# Reading a nanobody interface, substitution by substitution

The starting design is a 112-residue nanobody set against a DUF1579 family protein from Sphingobacteriaceae, possibly just one domain of it. All structures and binding outcomes here are computed predictions, not measurements.

Target sequence: MSNAINDLSFLIGKWQTSGNVLTTADSPAITINGTDSYAWVSGGQFILHTVDVLMGDNQVELVEVIGYDKESNKFIMYAFDSEGQHNTMFATSDAPNELSITDENMRSFLNAKNDGKTMTALWERSDDSINWLPWMDMHFTKIS

Starting nanobody: EVQLVESGGGLVQAGGSLRLSCVASGIFRGYHQNAWYRQPPGNERDWVATIFWGVTIYADSVKGRFTVSRDNAKNTLYLQMNSLEPEDTATYYCWDIPRDIWGQGTLVTVSS

The two are predicted to dock like this:
């Protein structure tokens, strides 16, 4: 059987990114513009995701390594941010061209469309894991 | 259950600096939005700064003077306040947005 990480091959490439950090009751919406790239690394066993965007006036640089854990049947996403923090999230791909990322208070649904030429990602937050509020939406158009 | 406790407030003269801390009893995750708000005497809470996943954003009134940061190893959110003005006088609160949890606040008084 082939490596399950290959189910994420729809991510591979460089993407033009746009979107918004959505308003809370008191803070303004902030635009997102820049690039995201996904590349095979370590002999095709992992994907390196590189974020290079502006959120309002702020340059955001982040890297994420994505792998697959056979024992849990989940993808593992190791993210490293520009503040020197690191975080781990888990994900599943329950259908082609989809990635569902979850933890107890945050989730994201990523979906590719238009024959892999566009993607969307919606990030949501919840204090009870039942009622989910959007906080960031993102749109991607493939450059290469 | 996660609780947040702010500290570091006090009396400071205009032009001075203070560093506020917000200690969580649970883990601050890098992709969670955490925020500082402030409530001036007799007014509503105003947004000050938000931090999430390598992003920091600031209200115009504090941009360039205040810096939000966090240290996940210490479960602590920070607000460094420089070049303080009397208008910065307020009770400062931290917020863990996805959990919808607030601290009880720490009072900052900036004398003119």
């Amino acid at each position: 059987m082939s490596n399950a990480i290959n189910d994420l091959s729809f991510l591979i490439g460089k993407w033009q990114t746009s979107g918004n950090v959505l308003t809370t009751a008191d803070s303004p919406a902030i635009t997102i513009n820049g690039t995201d790239s996904y590349a095979w690394v370590s002999g095709g066993q992992f994907i390196l995701h590189t974020v290079d965007v502006l959120m309002g006036d702020n340059q955001v640089e982040l890297v994420e390594v994505i792998g697959y854990d056979k024992e849990s049947n989940k993808f593992i996403m190791y993210a490293f941010d520009s503040e020197g923090q690191h975080n781990t999230m888990f994900a599943t791909s329950d259908a082609p061209n989809e990635l569902s990322i979850t933890d107890e208070n945050m989730r994201s649904f990523l979906n590719a469309k238009n024959d892999g030429k566009t993607m969307t990602a919606l990030w949501e937050r919840s204090d009870d894991s039942i009622n989910w509020l959007p906080w960031m939406d993102m749109h991607f158009t493939k450059i290469s | 259950e996660v609780q947040l406790v702010e500290s570091g407030g006090g009396l400071v003269q205009a032009g001075g600096s203070l560093r506020l801390s917000c200690v969580a009893s649970g883990i601050f995750r890098g992709y969670h939005q955490n925020a500082w708000y402030r409530q001036p005497p007799g007014n509503e809470r105003d947004w000050v700064a938000t931090i999430f996943w390598g992003v920091t954003i600031y209200a115009d009134s504090v941009k360039g003077r205040f810096t939000v940061s966090r240290d996940n190893a210490k479960n602590t959110l920070y607000l460094q306040m420089n070049s303080l003005e009397p208008e910065d006088t307020a009770t400062y609160y931290c917020w863990d947005i996805p959990r919808d949890i607030w601290g009880q606040g720490t009072l900052v008084t900036v004398s003119s």

Residues are numbered sequentially along each chain, without an antibody numbering scheme.

All three binding loops meet the target. CDR1 lies against target Asn87, Met89, Asp103 and Met106. CDR2 covers a largely hydrophobic strand surface that includes target Val21, Ile30, Met55, Val60, Leu62 and Trp135, while CDR3 reaches target Asn105, Arg125 and Asp127. In the framework, binder Tyr37 and Trp47 touch the target loop around Asp26. Each trial modifies the best design so far, the incumbent, and is compared with it.

## Trial 1: Y31F

Binder Tyr31, in CDR1, hydrogen-bonds to target Asp103 and rests against Asn87, Met89 and Met106. Y31F removes only its hydroxyl. The substitution is predicted to destabilize the complex strongly, and the starting design remains the incumbent.

The variant cannot be placed reliably on the target, so its contacts are unknown. The hydroxyl may help anchor this version of the interface.

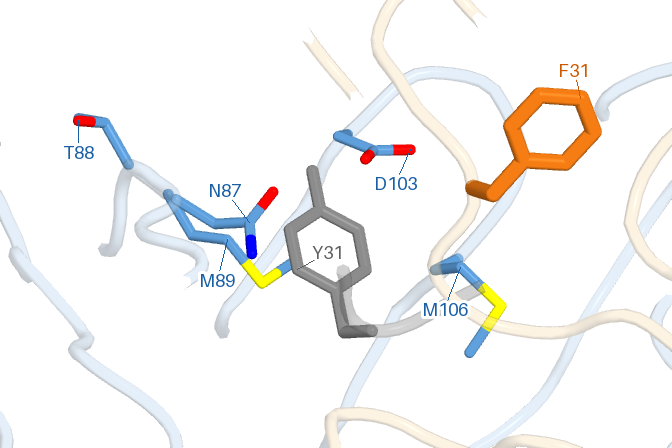
Y31F laid onto the starting pose near target Asn87, Met89, Asp103 and Met106, with the old side chain gray, the new one orange and target residues blue. Only one of the repeated predictions is pictured each time, with dashes for its possible hydrogen bonds; a bond that most other predictions lack is treated as absent in the text.

## Trial 2: R99M

Binder Arg99, in CDR3, only grazes target Asn105 and Asp127. Changing it to methionine is predicted to destabilize the complex, so arginine stays.

Met99 settles against target Asn105, but framework contacts with target Asp26 and Gln85 loosen. Losing a positive charge near the acidic Asp127 may be the cost, since charges can attract without close packing.

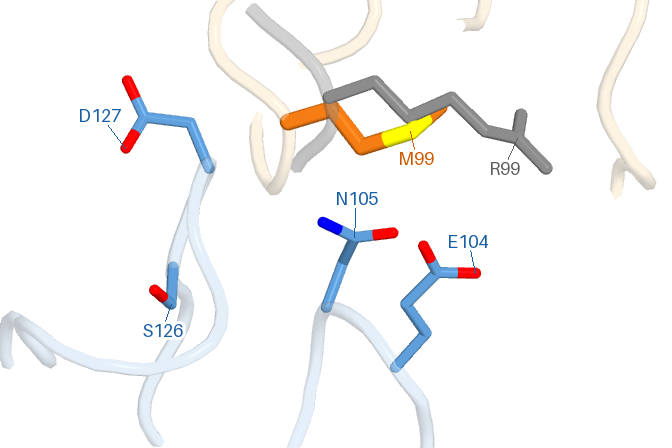
R99M beside target Glu104, Asn105 and Asp127.

## Trial 3: I57F+I97N

Binder Ile57, in CDR2, touches target Ile30, and binder Ile97, in CDR3, leans on target Arg125. Together, I57F+I97N is predicted to stabilize the complex, and this variant becomes the incumbent.

Phe57 spans target Ile30 and Met55, a nonpolar patch well suited to an aromatic ring. Asn97 only brushes target Thr24, Arg125 and Trp135. Elsewhere, binder Tyr31 and Gln33 engage target Trp135, and binder Tyr37 gains a hydrogen bond to the backbone of target Ala25. Because the substitutions arrive together, neither can take the credit alone.

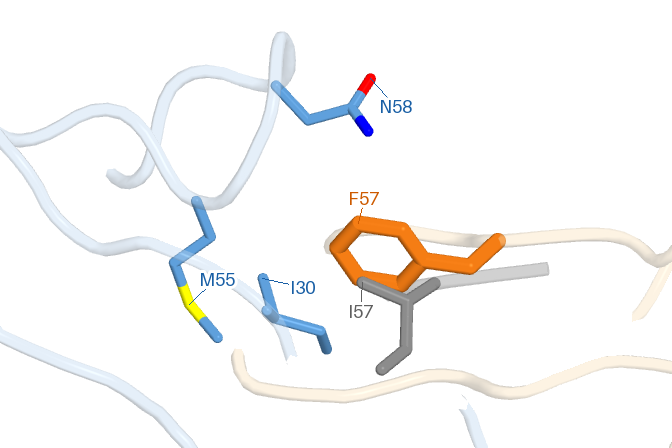
I57F beside target Ile30, Met55 and Asn58.

## Trial 4: P98N

Binder Pro98, in CDR3, nestles among target Asn105, Met106, Arg125 and Trp135. Asparagine here is predicted to destabilize the complex and is not carried forward.

Asn98 trades that packing for a backbone hydrogen bond with target Ser126, and binder Asn97 gains bonds to target Thr24 and Arg125. These apparently fail to compensate for proline's compact ring, which also restricts the loop's backbone.

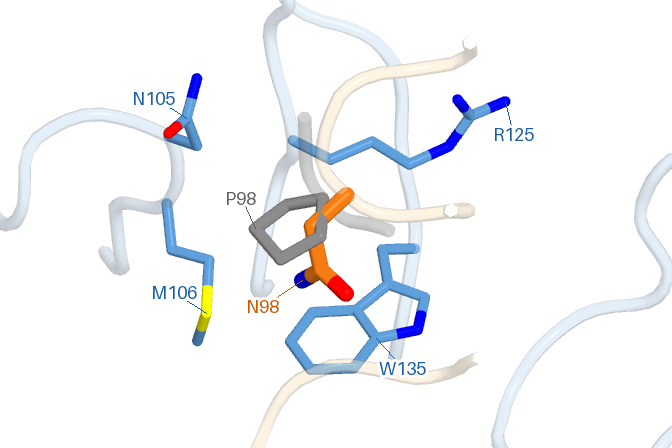
P98N among target Asn105, Met106, Arg125 and Trp135.

## Trial 5: Y31F

In the current incumbent, binder Tyr31 bonds to target Asp103 and also contacts Met89, Met106 and Trp135. This time Y31F is predicted to leave the stability of the complex about the same, and tyrosine is retained.

Phe31 lies against target Asn87, Met89 and Met106, while binder Arg29 gains a hydrogen bond to target Asn87. The contrast with trial 1 suggests that the revised interface depends less on the hydroxyl. A substitution's effect can change with its background.

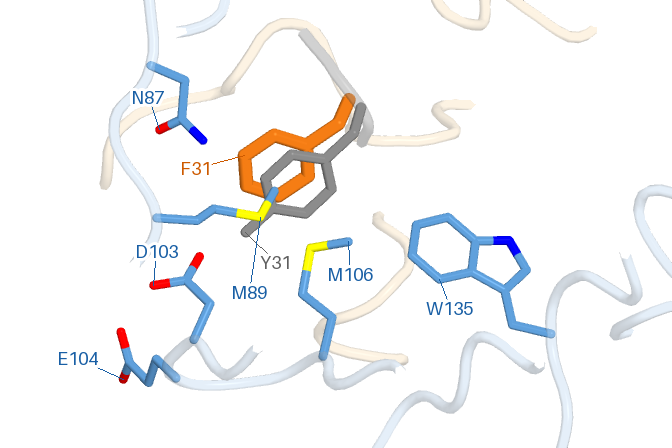
Y31F near target Asn87, Met89, Asp103, Met106 and Trp135.

## Trial 6: V55A

Binder Val55, in CDR2, sits against target Asn58 and Val60. Trimming it to alanine is predicted to stabilize the complex, giving a new incumbent.

Ala55 keeps only the contact with target Asn58, but nearby binder Trp53 now reaches target Met136. The smaller side chain may let the loop seat its tryptophan more comfortably.

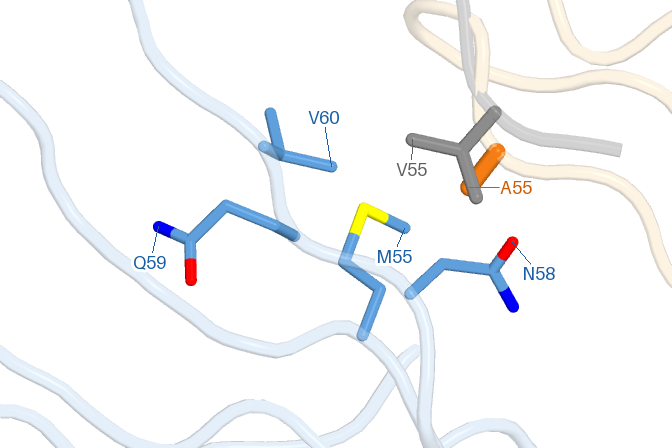
V55A next to target Met55, Asn58 and Val60.

## Trial 7: P98N

With Ala55 in place, binder Pro98 contacts target Asn105, Arg125 and Trp135. P98N is again predicted to destabilize the complex, and the incumbent stands.

Asn98 holds on to target Trp135 alone. The effects spread: binder Arg29 loses its salt bridge to target Asp103, and binder Trp53 leaves target Trp123. Proline may therefore help position the whole nanobody.

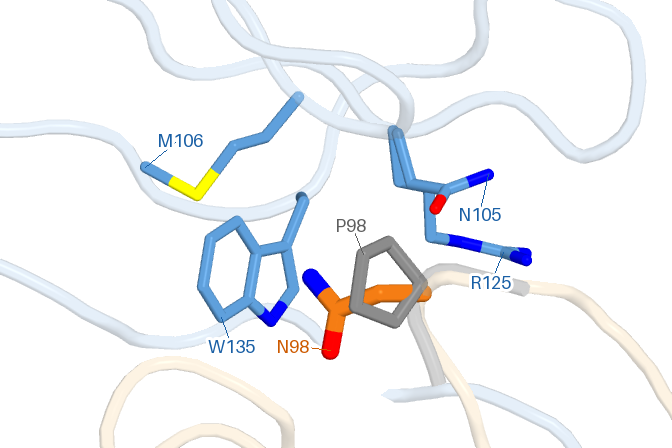
P98N with target Asn105, Met106, Arg125 and Trp135.

## Trial 8: P98F

P98F puts a large aromatic ring where binder Pro98 meets target Asn105, Arg125 and Trp135. A strong destabilization of the complex is predicted, so proline stays.

Phe98 keeps those neighbors and adds target Met106. However, binder Arg29 loses its salt bridge, and binder Trp53 shifts from target Trp123 and Met136 toward Leu62 and Asp81. Extra local packing seems to come at the expense of the fit elsewhere.

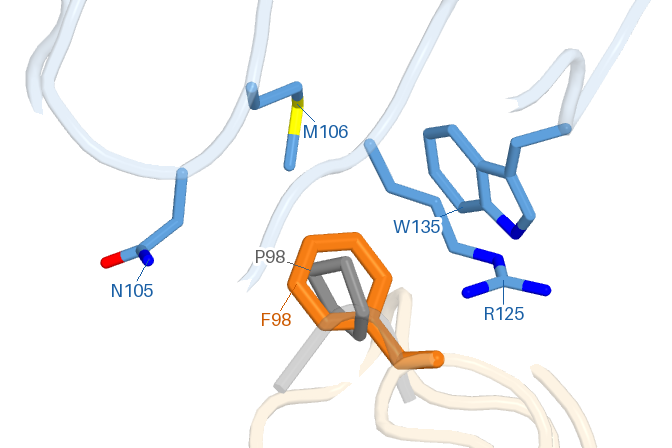
P98F against target Asn105, Met106, Arg125 and Trp135.

## Trial 9: Y31F

Binder Tyr31 now bonds to target Asp103 and packs with Met106 and Trp135. In this background, Y31F is predicted neither to stabilize nor to destabilize the complex appreciably, and it is not adopted.

Phe31 touches target Asn87 and Met106. As in trial 5, the aromatic ring appears sufficient without the hydrogen bond.

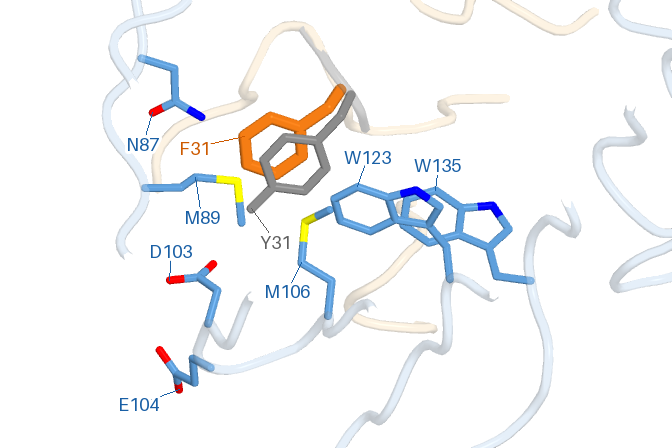
Y31F near target Asn87, Asp103, Met106 and Trp135.

## Trial 10: T56Y

Binder Thr56, in CDR2, hydrogen-bonds to target Asn58 through its backbone. With tyrosine there, the predicted stability of the complex is essentially unchanged, so threonine remains.

The backbone bond survives, as it does not require a particular side chain. Tyr56 adds a hydrogen bond to target Glu83, which may gain little because it replaces bonds to water.

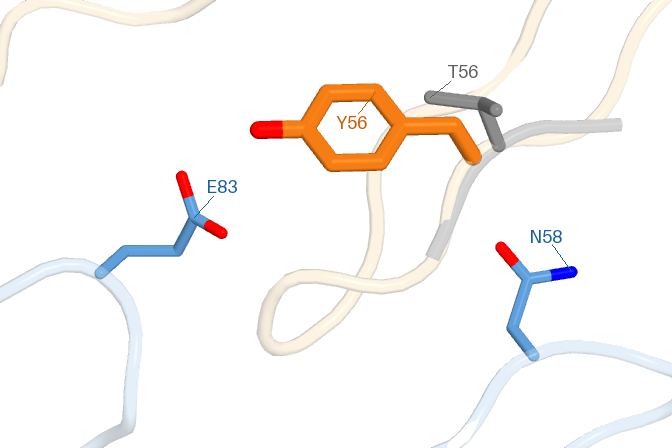
T56Y with target Asn58 and Glu83.

## Trial 11: P98H

P98H places a polar aromatic ring at binder Pro98, which touches target Asn105, Arg125 and Trp135. It is predicted to destabilize the complex and is set aside.

His98 contacts target Met106, Arg125 and Trp135, while binder Trp53 loses target Met55 and Trp123. Asparagine, phenylalanine and histidine differ widely, so their shared penalty points to proline's shape and backbone constraint.

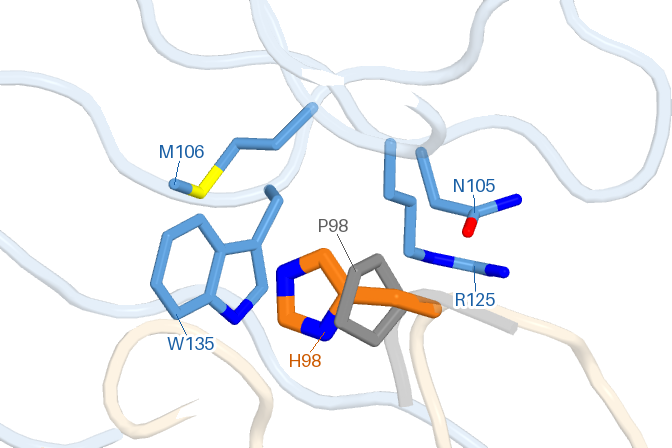
P98H among target Asn105, Met106, Arg125 and Trp135.

## Trial 12: F52I

Binder Phe52, in CDR2, lies across target Val21, Met55, Trp135 and Met136. The smaller isoleucine is predicted to stabilize the complex, and F52I joins the incumbent.

Ile52 retains only target Met55, and nothing new appears elsewhere, so the contacts do not explain the gain. Relief of crowding is one possibility.

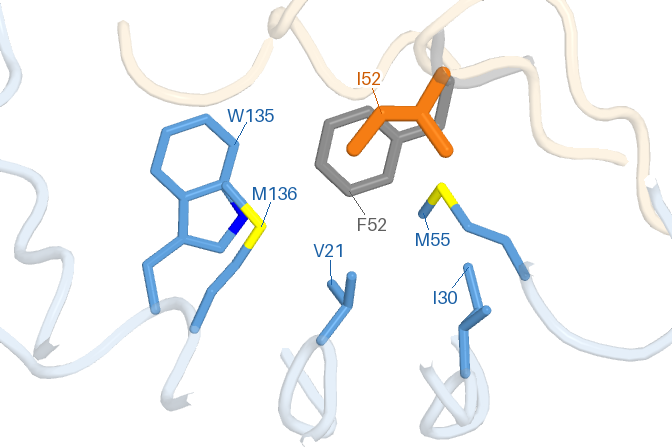
F52I beside target Val21, Met55, Trp135 and Met136.

## Trial 13: R29I+N97F

Binder Arg29, in CDR1, forms a salt bridge with target Asp103 and a hydrogen bond with Asn87. Binder Asn97 by now hydrogen-bonds to target Arg125. Making both hydrophobic is predicted to destabilize the complex severely, and neither substitution is kept.

Ile29 finds no lasting partner, whereas Phe97 packs against target Thr24, Arg125, Leu133 and Trp135. Polar bonds disappear at both sites, and this trial alone cannot divide the blame.

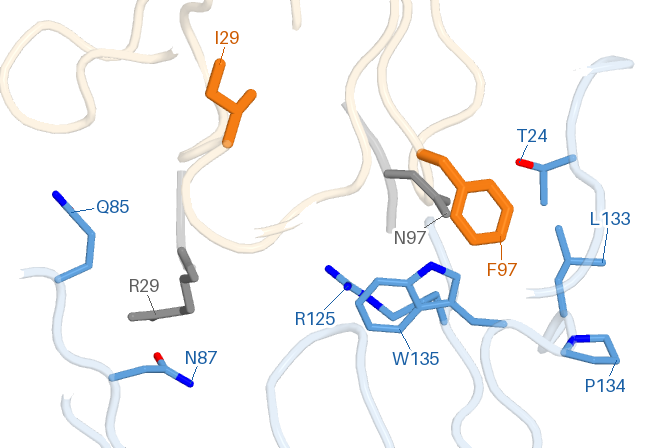
R29I+N97F with target Thr24, Gln85, Asn87, Arg125, Leu133 and Trp135.

## Trial 14: R29I

Here only binder Arg29, the partner of target Asp103 and Asn87, is replaced. R29I by itself is predicted to destabilize the complex strongly, leaving the incumbent in place.

Ile29 again makes no persistent contact. As in trial 13, binder Phe28 loses its backbone bond to target Gln85, and binder Tyr31 loses its bond to target Asp103. Arginine's reach and charge probably secure CDR1 on this polar patch. R29I could account for the previous result, which leaves the effect of N97F unresolved.

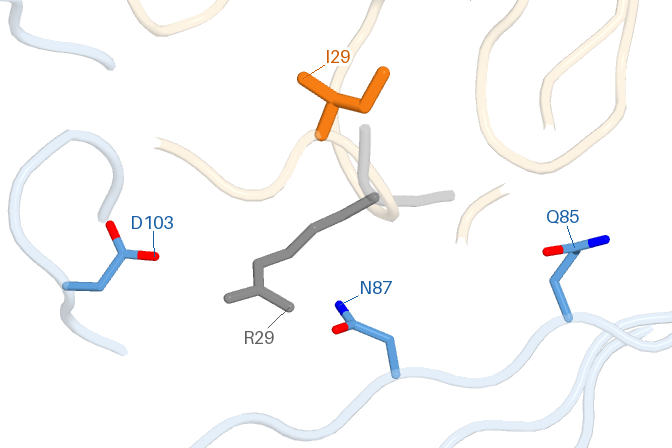
R29I near target Gln85, Asn87 and Asp103.

## Trial 15: D100K

Binder Asp100, in CDR3, forms a salt bridge with target Arg125 but also lies near the similarly charged Asp127. Reversing its charge is predicted to destabilize the complex greatly, so aspartate stays.

Lys100 pairs with target Asp127 but brings a positive charge up against Arg125. Binder Pro98 also loses target Trp135, and binder Tyr31 and Trp53 lose target Trp123. Of the two charged neighbors, Arg125 appears to be the more important one to complement.

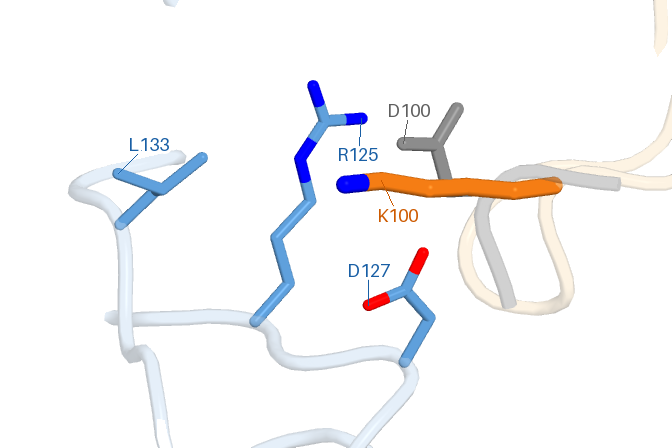
D100K near target Arg125, Asp127 and Leu133.

## The final design

The best design is the incumbent from trial 12, carrying F52I+V55A+I57F+I97N. Its interface is modelled with confidence, and its complex is predicted to be far more stable than the starting one.

Final nanobody: EVQLVESGGGLVQAGGSLRLSCVASGIFRGYHQNAWYRQPPGNERDWVATIIWGATFYADSVKGRFTVSRDNAKNTLYLQMNSLEPEDTATYYCWDNPRDIWGQGTLVTVSS

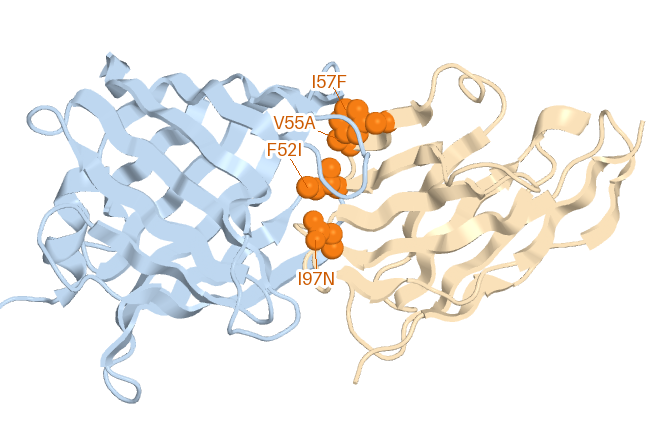
The whole final complex, with the target pale blue, the binder pale orange and side chains that differ from the start as orange spheres.

## What this target wants from a binder

The predictions favor complementary charges at two sites: arginine at binder position 29 for target Asp103 and Asn87, and aspartate at 100 for target Arg125. They also favor proline at 98, against target Arg125 and Trp135, and arginine over methionine at 99. At 31, tyrosine is the safer aromatic residue, although its hydroxyl matters little in the later backgrounds.

On the hydrophobic surface around target Met55, the predictions favor moderate bulk at binder position 52 and alanine at 55. These flank binder Trp53, which contacts target Met55, Val60, Leu62, Trp123 and Met136 but was never varied. Binder Phe57 and Asn97 are supported only as a pair, and position 56 accepts threonine or tyrosine.

The changes to avoid are a hydrophobic replacement at 29, a positive charge at 100 and the loss of proline at 98. Added bulk or an extra hydrogen bond is no assurance of predicted stability, especially when it disturbs contacts elsewhere.